The target is a Streptomyces DJ-1/PfpI family protein, or possibly one domain of it: MAQRTVLLILFDGVQSLDVTGPLEVFAGAELQAPGSYGIRTASLDGAPVRTSSGLTLAPDTSLAAAPAPHTLLVPRRPGAPGARPPP

The starting binder is a 121-residue nanobody: EVQLVESGGGLVQAGGFLRLSCELRGSTLSTWIQAWFRQAPGKEREFVAGMDGSPKYAEFVKGRFTISRDNAKSTVYLQMSSLKPEDTAIYFCARVLYDDDSPDYIIELYWGRGTQVTVSS

Co-folded model of the target and the binder:
Amino acid sequence: MAQRTVLLILFDGVQSLDVTGPLEVFAGAELQAPGSYGIRTASLDGAPVRTSSGLTLAPDTSLAAAPAPHTLLVPRRPGAPGARPPP
Amino acid sequence: EVQLVESGGGLVQAGGFLRLSCELRGSTLSTWIQAWFRQAPGKEREFVAGMDGSPKYAEFVKGRFTISRDNAKSTVYLQMSSLKPEDTAIYFCARVLYDDDSPDYIIELYWGRGTQVTVSS
């Protein structure tokens, strides 16, 4: 894998667009330039998560088992204590 | 230099209590996700407890451990009670921090060095 790796963190209550939006961007980039990006998903314990809108998303791996990525993406969670507000 | 420093481990008898701490040093970045993992000799690292919006616990620790944090001290805690010999392991803190100076909110995952917990019969 000579591509840039991306790890997307999933959690209960994630907004599905905050997951699928980045996935579609990287899928689009990969379609245009194959070998550019490898994107995988992880949850804390590797278990499926439930989105705020009621979808169930199964991650590729757990956080502990995930290889160190070039880029880590974490979807925002509204109202979470300690979360930095958006600009 | 960003570091996570775990403390609070040690030797305790079965049924005992420990409070593990994980202090963030070298950064004022906020924590989006915090979690505790453990690794016993000869075993893979496993999830213990995490907070990625709400508290989540592995089935084996449900009801015995409580995860919490103190943002003013940049410290997260794992309060452990009713400890059993099978809880013996090195406990690792993991934290996902974010940087608001980044246009894409570039985010970093950090792991601590671990703190030993030993529970004797």

The site combines hydrophobic target residues, including F11, L44, L63, A64 and V74, with acidic D12 and D45 and basic R76 and R77. The nanobody meets it with all three CDR loops and with framework residues F37, R45 and F47. Numbering is sequential along each chain and follows no antibody scheme. Every structure and binding effect here is a computational prediction, with no experiment behind it.

Each design alters the parent sequence, meaning the best binder so far.

## Design 1: D52E

Problem: Binder D52, in CDR2, rests against target F11 and L44 and makes a backbone hydrogen bond to R77. Say we introduce D52E: gain, loss, or no real change in binding?

Solution: No real change is predicted, and the parent sequence stays. The pose shifts, and the longer glutamate keeps only the F11 contact. Binder K56 switches its salt bridge from target D12 to D45, binder W111 reaches target L63, and binder W32 loses its backbone hydrogen bond to target R77. These gains and losses may cancel.

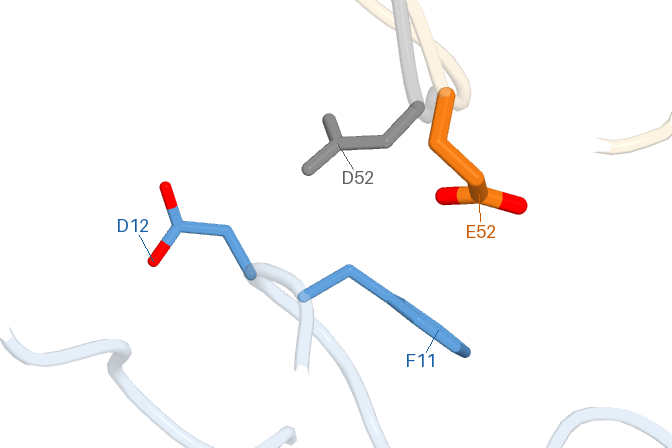
D52E near target F11 and D12, with the old binder laid onto the new pose, the old side chain gray, the new one orange and target residues blue. Throughout, dashed lines are the polar contacts of just the one model drawn; only those that persist from model to model count as bonds in the text.

## Design 2: S30N

Problem: Binder S30, in CDR1, has no lasting contact with the target. Is the S30N variant a stronger binder?

Solution: No, it is predicted to bind about as well, and is set aside. Asparagine finds no partner either, which probably explains the result.

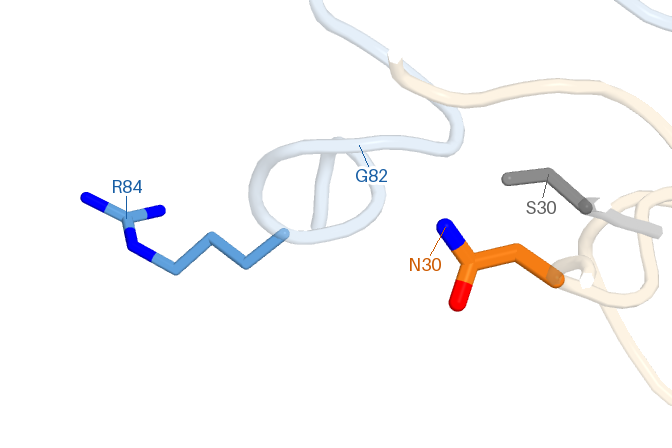
S30N with target G82 and R84.

## Design 3: K56N and I107V

Problem: Binder K56, in CDR2, forms a salt bridge with target D12, while I107, in CDR3, lies against target V74. Do K56N and I107V improve binding?

Solution: No, they make predicted binding far worse and are dropped. The variant has no reliable pose, so its contacts are unknown. Losing the charge or shortening the hydrophobic side chain could each contribute.

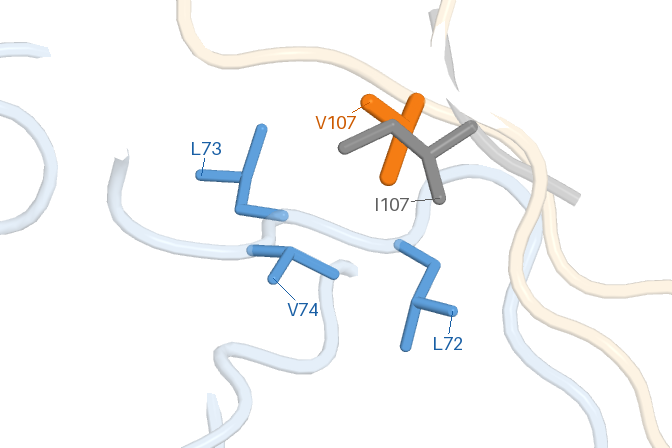
I107V with target L72, L73 and V74.

## Design 4: S30R and Y105M

Problem: Binder S30 lacks a steady partner, and Y105, in CDR3, leans on target R76. Rate S30R with Y105M: helps, hurts, or neutral?

Solution: Neutral in the prediction, so neither is kept. The new arginine only grazes target A83 and R84, and the methionine hardly reaches target R76. Binder I107 gains contact with target L72, perhaps offsetting the loss of the aromatic ring.

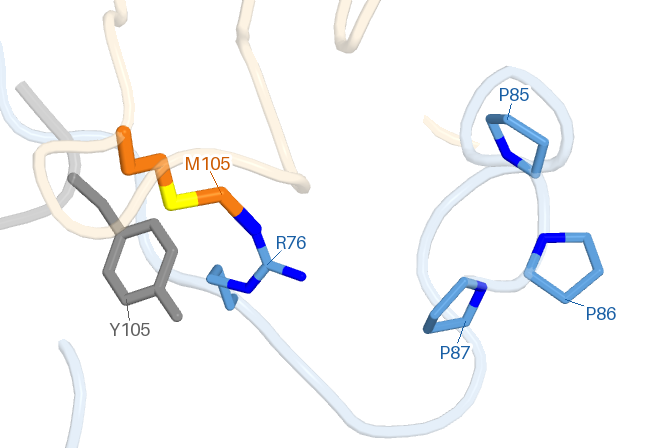
Y105M with target R76, P85, P86 and P87.

## Design 5: G53R and K56P

Problem: In CDR2, binder G53 brushes target R77, and binder K56 pairs with target D12. Say we introduce G53R and K56P: gain, loss, or no real change?

Solution: A large predicted loss, with no trustworthy pose, and the parent sequence stands. Arginine may be repelled by target R77, while proline removes a charge and constrains the backbone. Their effects cannot be separated here.

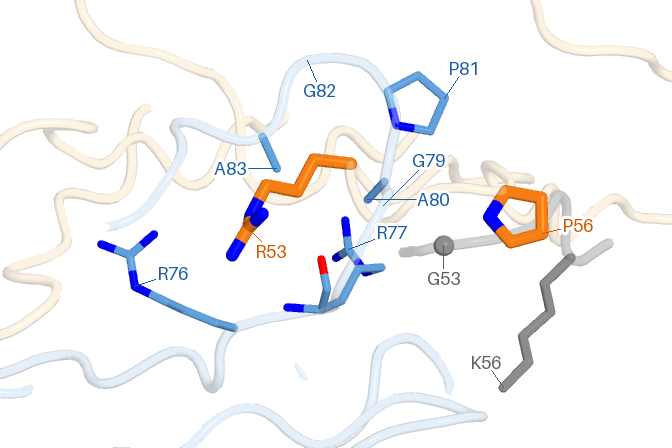
G53R and K56P, with the variant laid onto the earlier pose, near target R76, R77 and G79 through A83.

## Design 6: S30A and L109F

Problem: Binder S30 makes no steady contact, whereas L109, in CDR3, sits against target L63. Is the variant with S30A and L109F a stronger binder?

Solution: No, it is predicted to be much weaker and is discarded. Its placement is uncertain. Since position 30 tolerates other replacements, the bulky phenylalanine is the likelier cause, possibly disrupting a close fit between leucines.

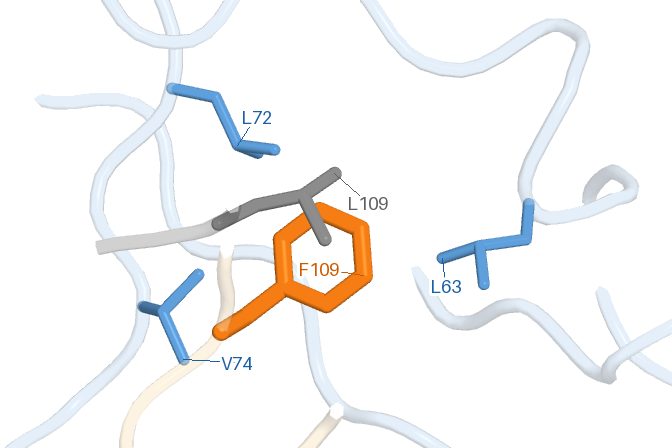
L109F with target L63, L72 and V74.

## Design 7: D100E

Problem: Binder D100, in CDR3, has no regular target partner. Does D100E improve binding?

Solution: No, the computed effect is roughly neutral, and D100 stays. Glutamate just reaches target P81 and G82, neither of which complements its charge. Binder W32 loses its backbone hydrogen bond to target R77 at little apparent cost.

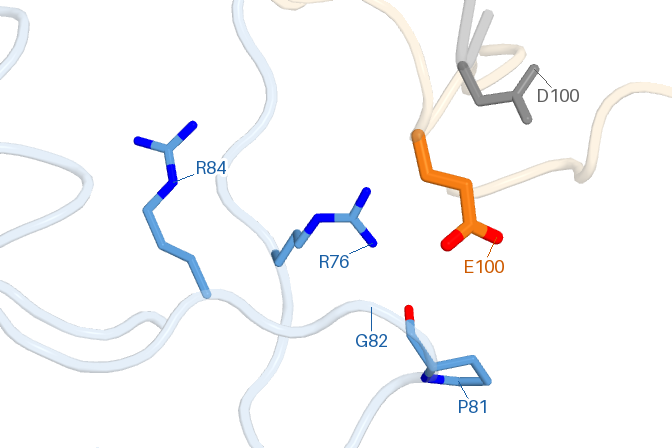
D100E with target R76, P81, G82 and R84.

## Design 8: D100N

Problem: The same unpartnered binder aspartate now becomes an uncharged amide. Rate D100N: helps, hurts, or neutral?

Solution: Neutral as modelled, leaving the parent sequence in place. N100 also finds no steady contact. Salt bridges appear from binder D52 to target R77 and binder K56 to target D45, while binder W32 loses its backbone bond to R77. Extra salt bridges evidently need not improve a design.

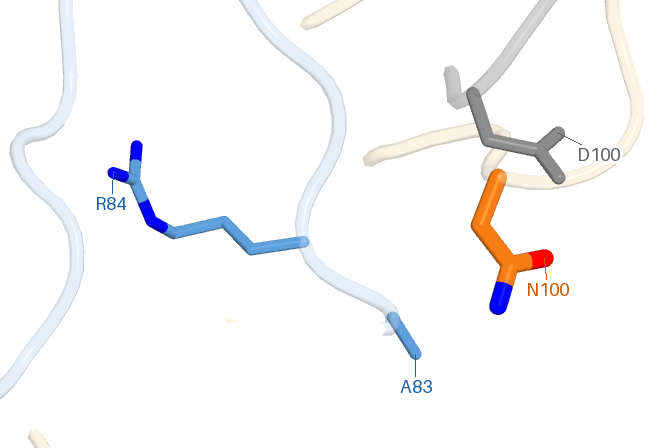
D100N with target A83 and R84.

## Design 9: D52S and K56T

Problem: Binder D52 contacts target F11, L44 and R77, and binder K56 bridges to target D12. Say we introduce D52S and K56T: gain, loss, or no real change?

Solution: A large computed loss, so both are dropped. No dependable pose emerges. Every design replacing K56 has fared badly, suggesting that its charge matters beside the target's aspartates, although each also carries a second change.

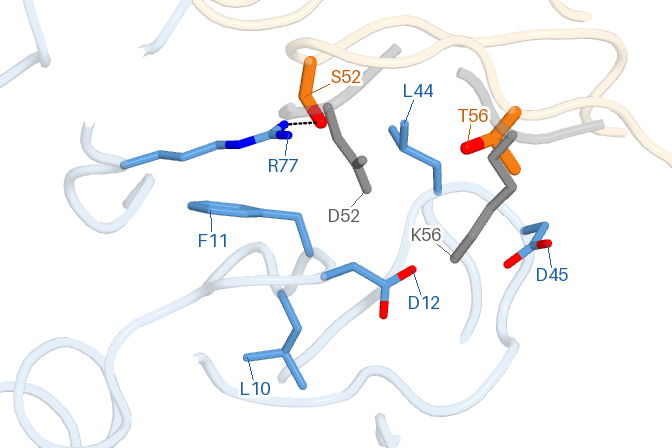
D52S and K56T with target F11, D12, L44, D45 and R77.

## Design 10: Y98S and I106N

Problem: In CDR3, binder Y98 skims target G82 and A83, while binder I106 has no steady contact. Is the variant with Y98S and I106N a stronger binder?

Solution: Yes, it is predicted to be stronger and becomes the parent sequence. S98 has no lasting partner, N106 lightly touches target T71 and L72, and binder W32 loses its packing against target R76. These contacts do not explain the gain. Removing bulky, little-used side chains may let the loop settle better.

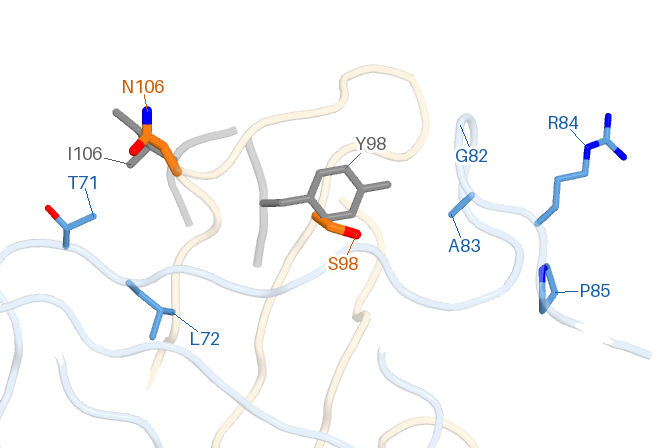
Y98S and I106N with target T71, L72 and G82 through P85.

## Design 11: D100L and L109Y

Problem: In the new parent sequence, binder D100 rests on target P81, and binder L109 still meets target L63. Do D100L and L109Y improve binding?

Solution: No, predicted binding is worse, and neither is retained. The pose is unresolved. Another aromatic residue at 109 again accompanies a loss, hinting at a poor fit, though removing the charge at 100 may also matter.

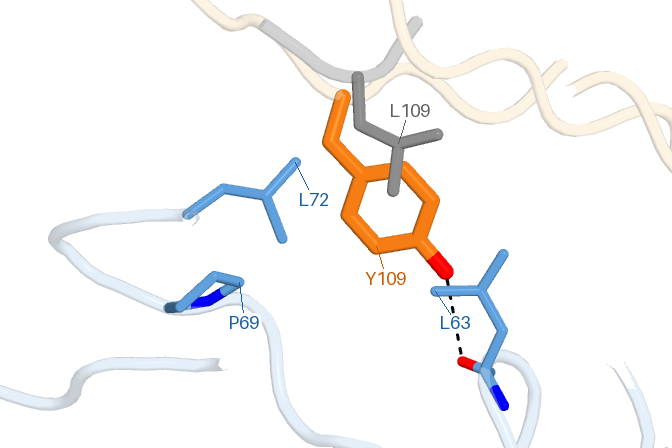
L109Y with target L63, P69 and L72.

## Design 12: Y105R and L109G

Problem: Binder Y105 now lies against target L73, and binder L109 against target L63. Rate Y105R with L109G: helps, hurts, or neutral?

Solution: The pair hurts predicted binding and is dropped. The binder cannot be placed with confidence. Glycine removes the side chain facing L63, and arginine puts a charge where a ring met leucine, so both could weaken hydrophobic packing.

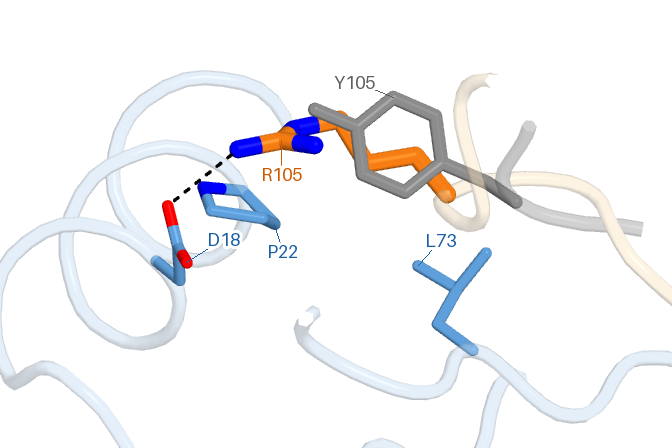
Y105R with target D18, P22 and L73.

## Design 13: S102D

Problem: Binder S102, in CDR3, makes no persistent target contact. Say we introduce S102D: gain, loss, or no real change?

Solution: No real change is expected, and serine stays. The aspartate also lacks a partner and is probably too distant for its charge to matter.

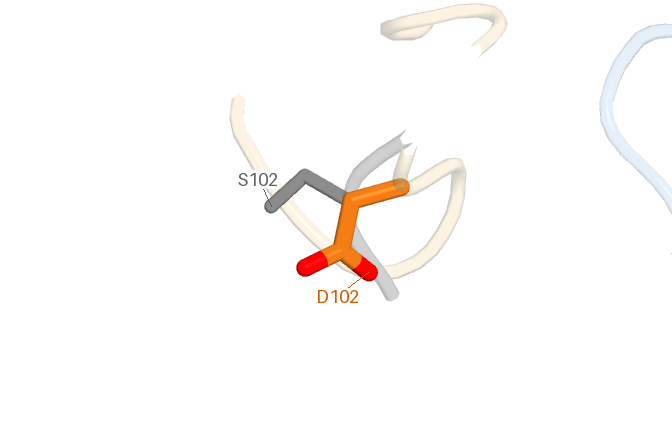
S102D, with no target residue close enough to draw.

## Design 14: D52A

Problem: Binder D52 sits against target F11 and L44. Is the D52A variant a stronger binder?

Solution: Yes, it is computed to be stronger, and D52A joins the parent sequence. Alanine keeps the F11 contact, and binder K56 gains a salt bridge to target D45. A methyl group plausibly suits this hydrophobic spot better than a carboxylate, which is costly to shield from water. That fits the neutral result for D52E, which retains the charge.

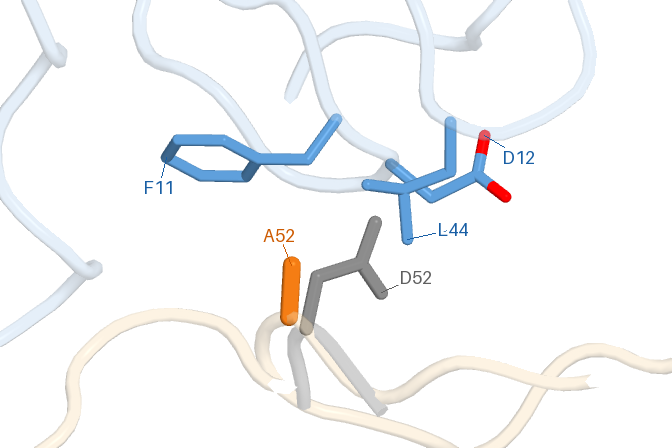
D52A with target F11, D12 and L44.

## Design 15: Q34S and I107G

Problem: Binder Q34, in CDR1, has no steady partner, while binder I107 presses on target V74. Do Q34S and I107G improve binding?

Solution: Yes, predicted binding improves, and both are carried forward. S34 grazes target L44, and G107 forms a backbone-to-backbone hydrogen bond with target L72. Binder A35 and V96 gain packing against target L44 and I9 respectively, and binder Y105 hydrogen-bonds to target D18. Smaller side chains may allow a closer approach, but neither change can be credited alone.

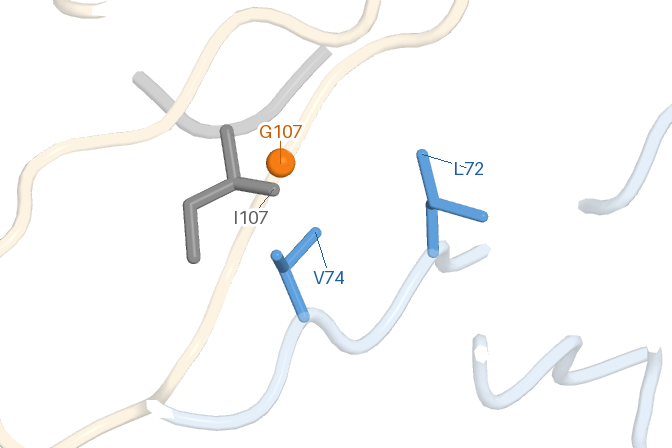
I107G with target L72 and V74.

## Design 16: P103E

Problem: Binder P103, in CDR3, makes only glancing contact with target R76. Rate P103E: helps, hurts, or neutral?

Solution: Neutral by prediction, so proline stays. Glutamate forms no lasting contact, even with the oppositely charged R76, while binder Y105 adds packing against target L73. Position 103 appears peripheral.

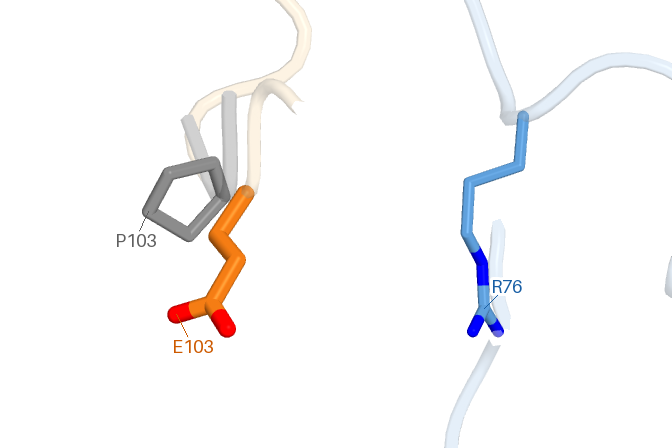
P103E with target R76.

## What this target wants

The best design is design 15, which carries Q34S, D52A, Y98S, I106N and I107G: EVQLVESGGGLVQAGGFLRLSCELRGSTLSTWISAWFRQAPGKEREFVAGMAGSPKYAEFVKGRFTISRDNAKSTVYLQMSSLKPEDTAIYFCARVLSDDDSPDYNGELYWGRGTQVTVSS

It is predicted to bind far better than the starting nanobody, with a confidently modelled interface.

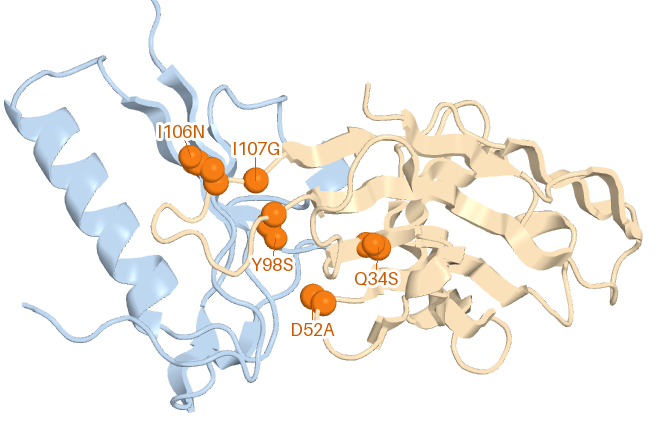
The whole final complex, with the target pale blue, the binder pale orange and side chains that differ from the start as orange spheres.

The predictions favor broad hydrophobic coverage. Binder W32, I33 and a small, uncharged A52 meet target F11, with W32 also spanning target R76 through P78. Binder A35 and F47 cover target L44, and binder V96 meets target I9 and V74. Binder F37, R45, L109 and W111 cover the helical patch at target L63 and A64.

They also favor a CDR3 close enough to pair backbones, binder Y105 with target V74 and binder G107 with target L72. Tyrosine at 105 offers both a packing surface and a hydrogen bond to target D18. A positive K56 on the binder complements target D45, while binder S30 and D100 engage target R77 in the final model, although changing either alone is neutral in the starting binder. Binder R69 also lies near R77, a possible repulsion left untested.

The predictions argue against replacing binder K56, or exchanging L109 for an aromatic residue or glycine, though that evidence comes entirely from paired changes. They also favor alanine over an acid at 52, and show no benefit from adding acids at peripheral positions 102 and 103.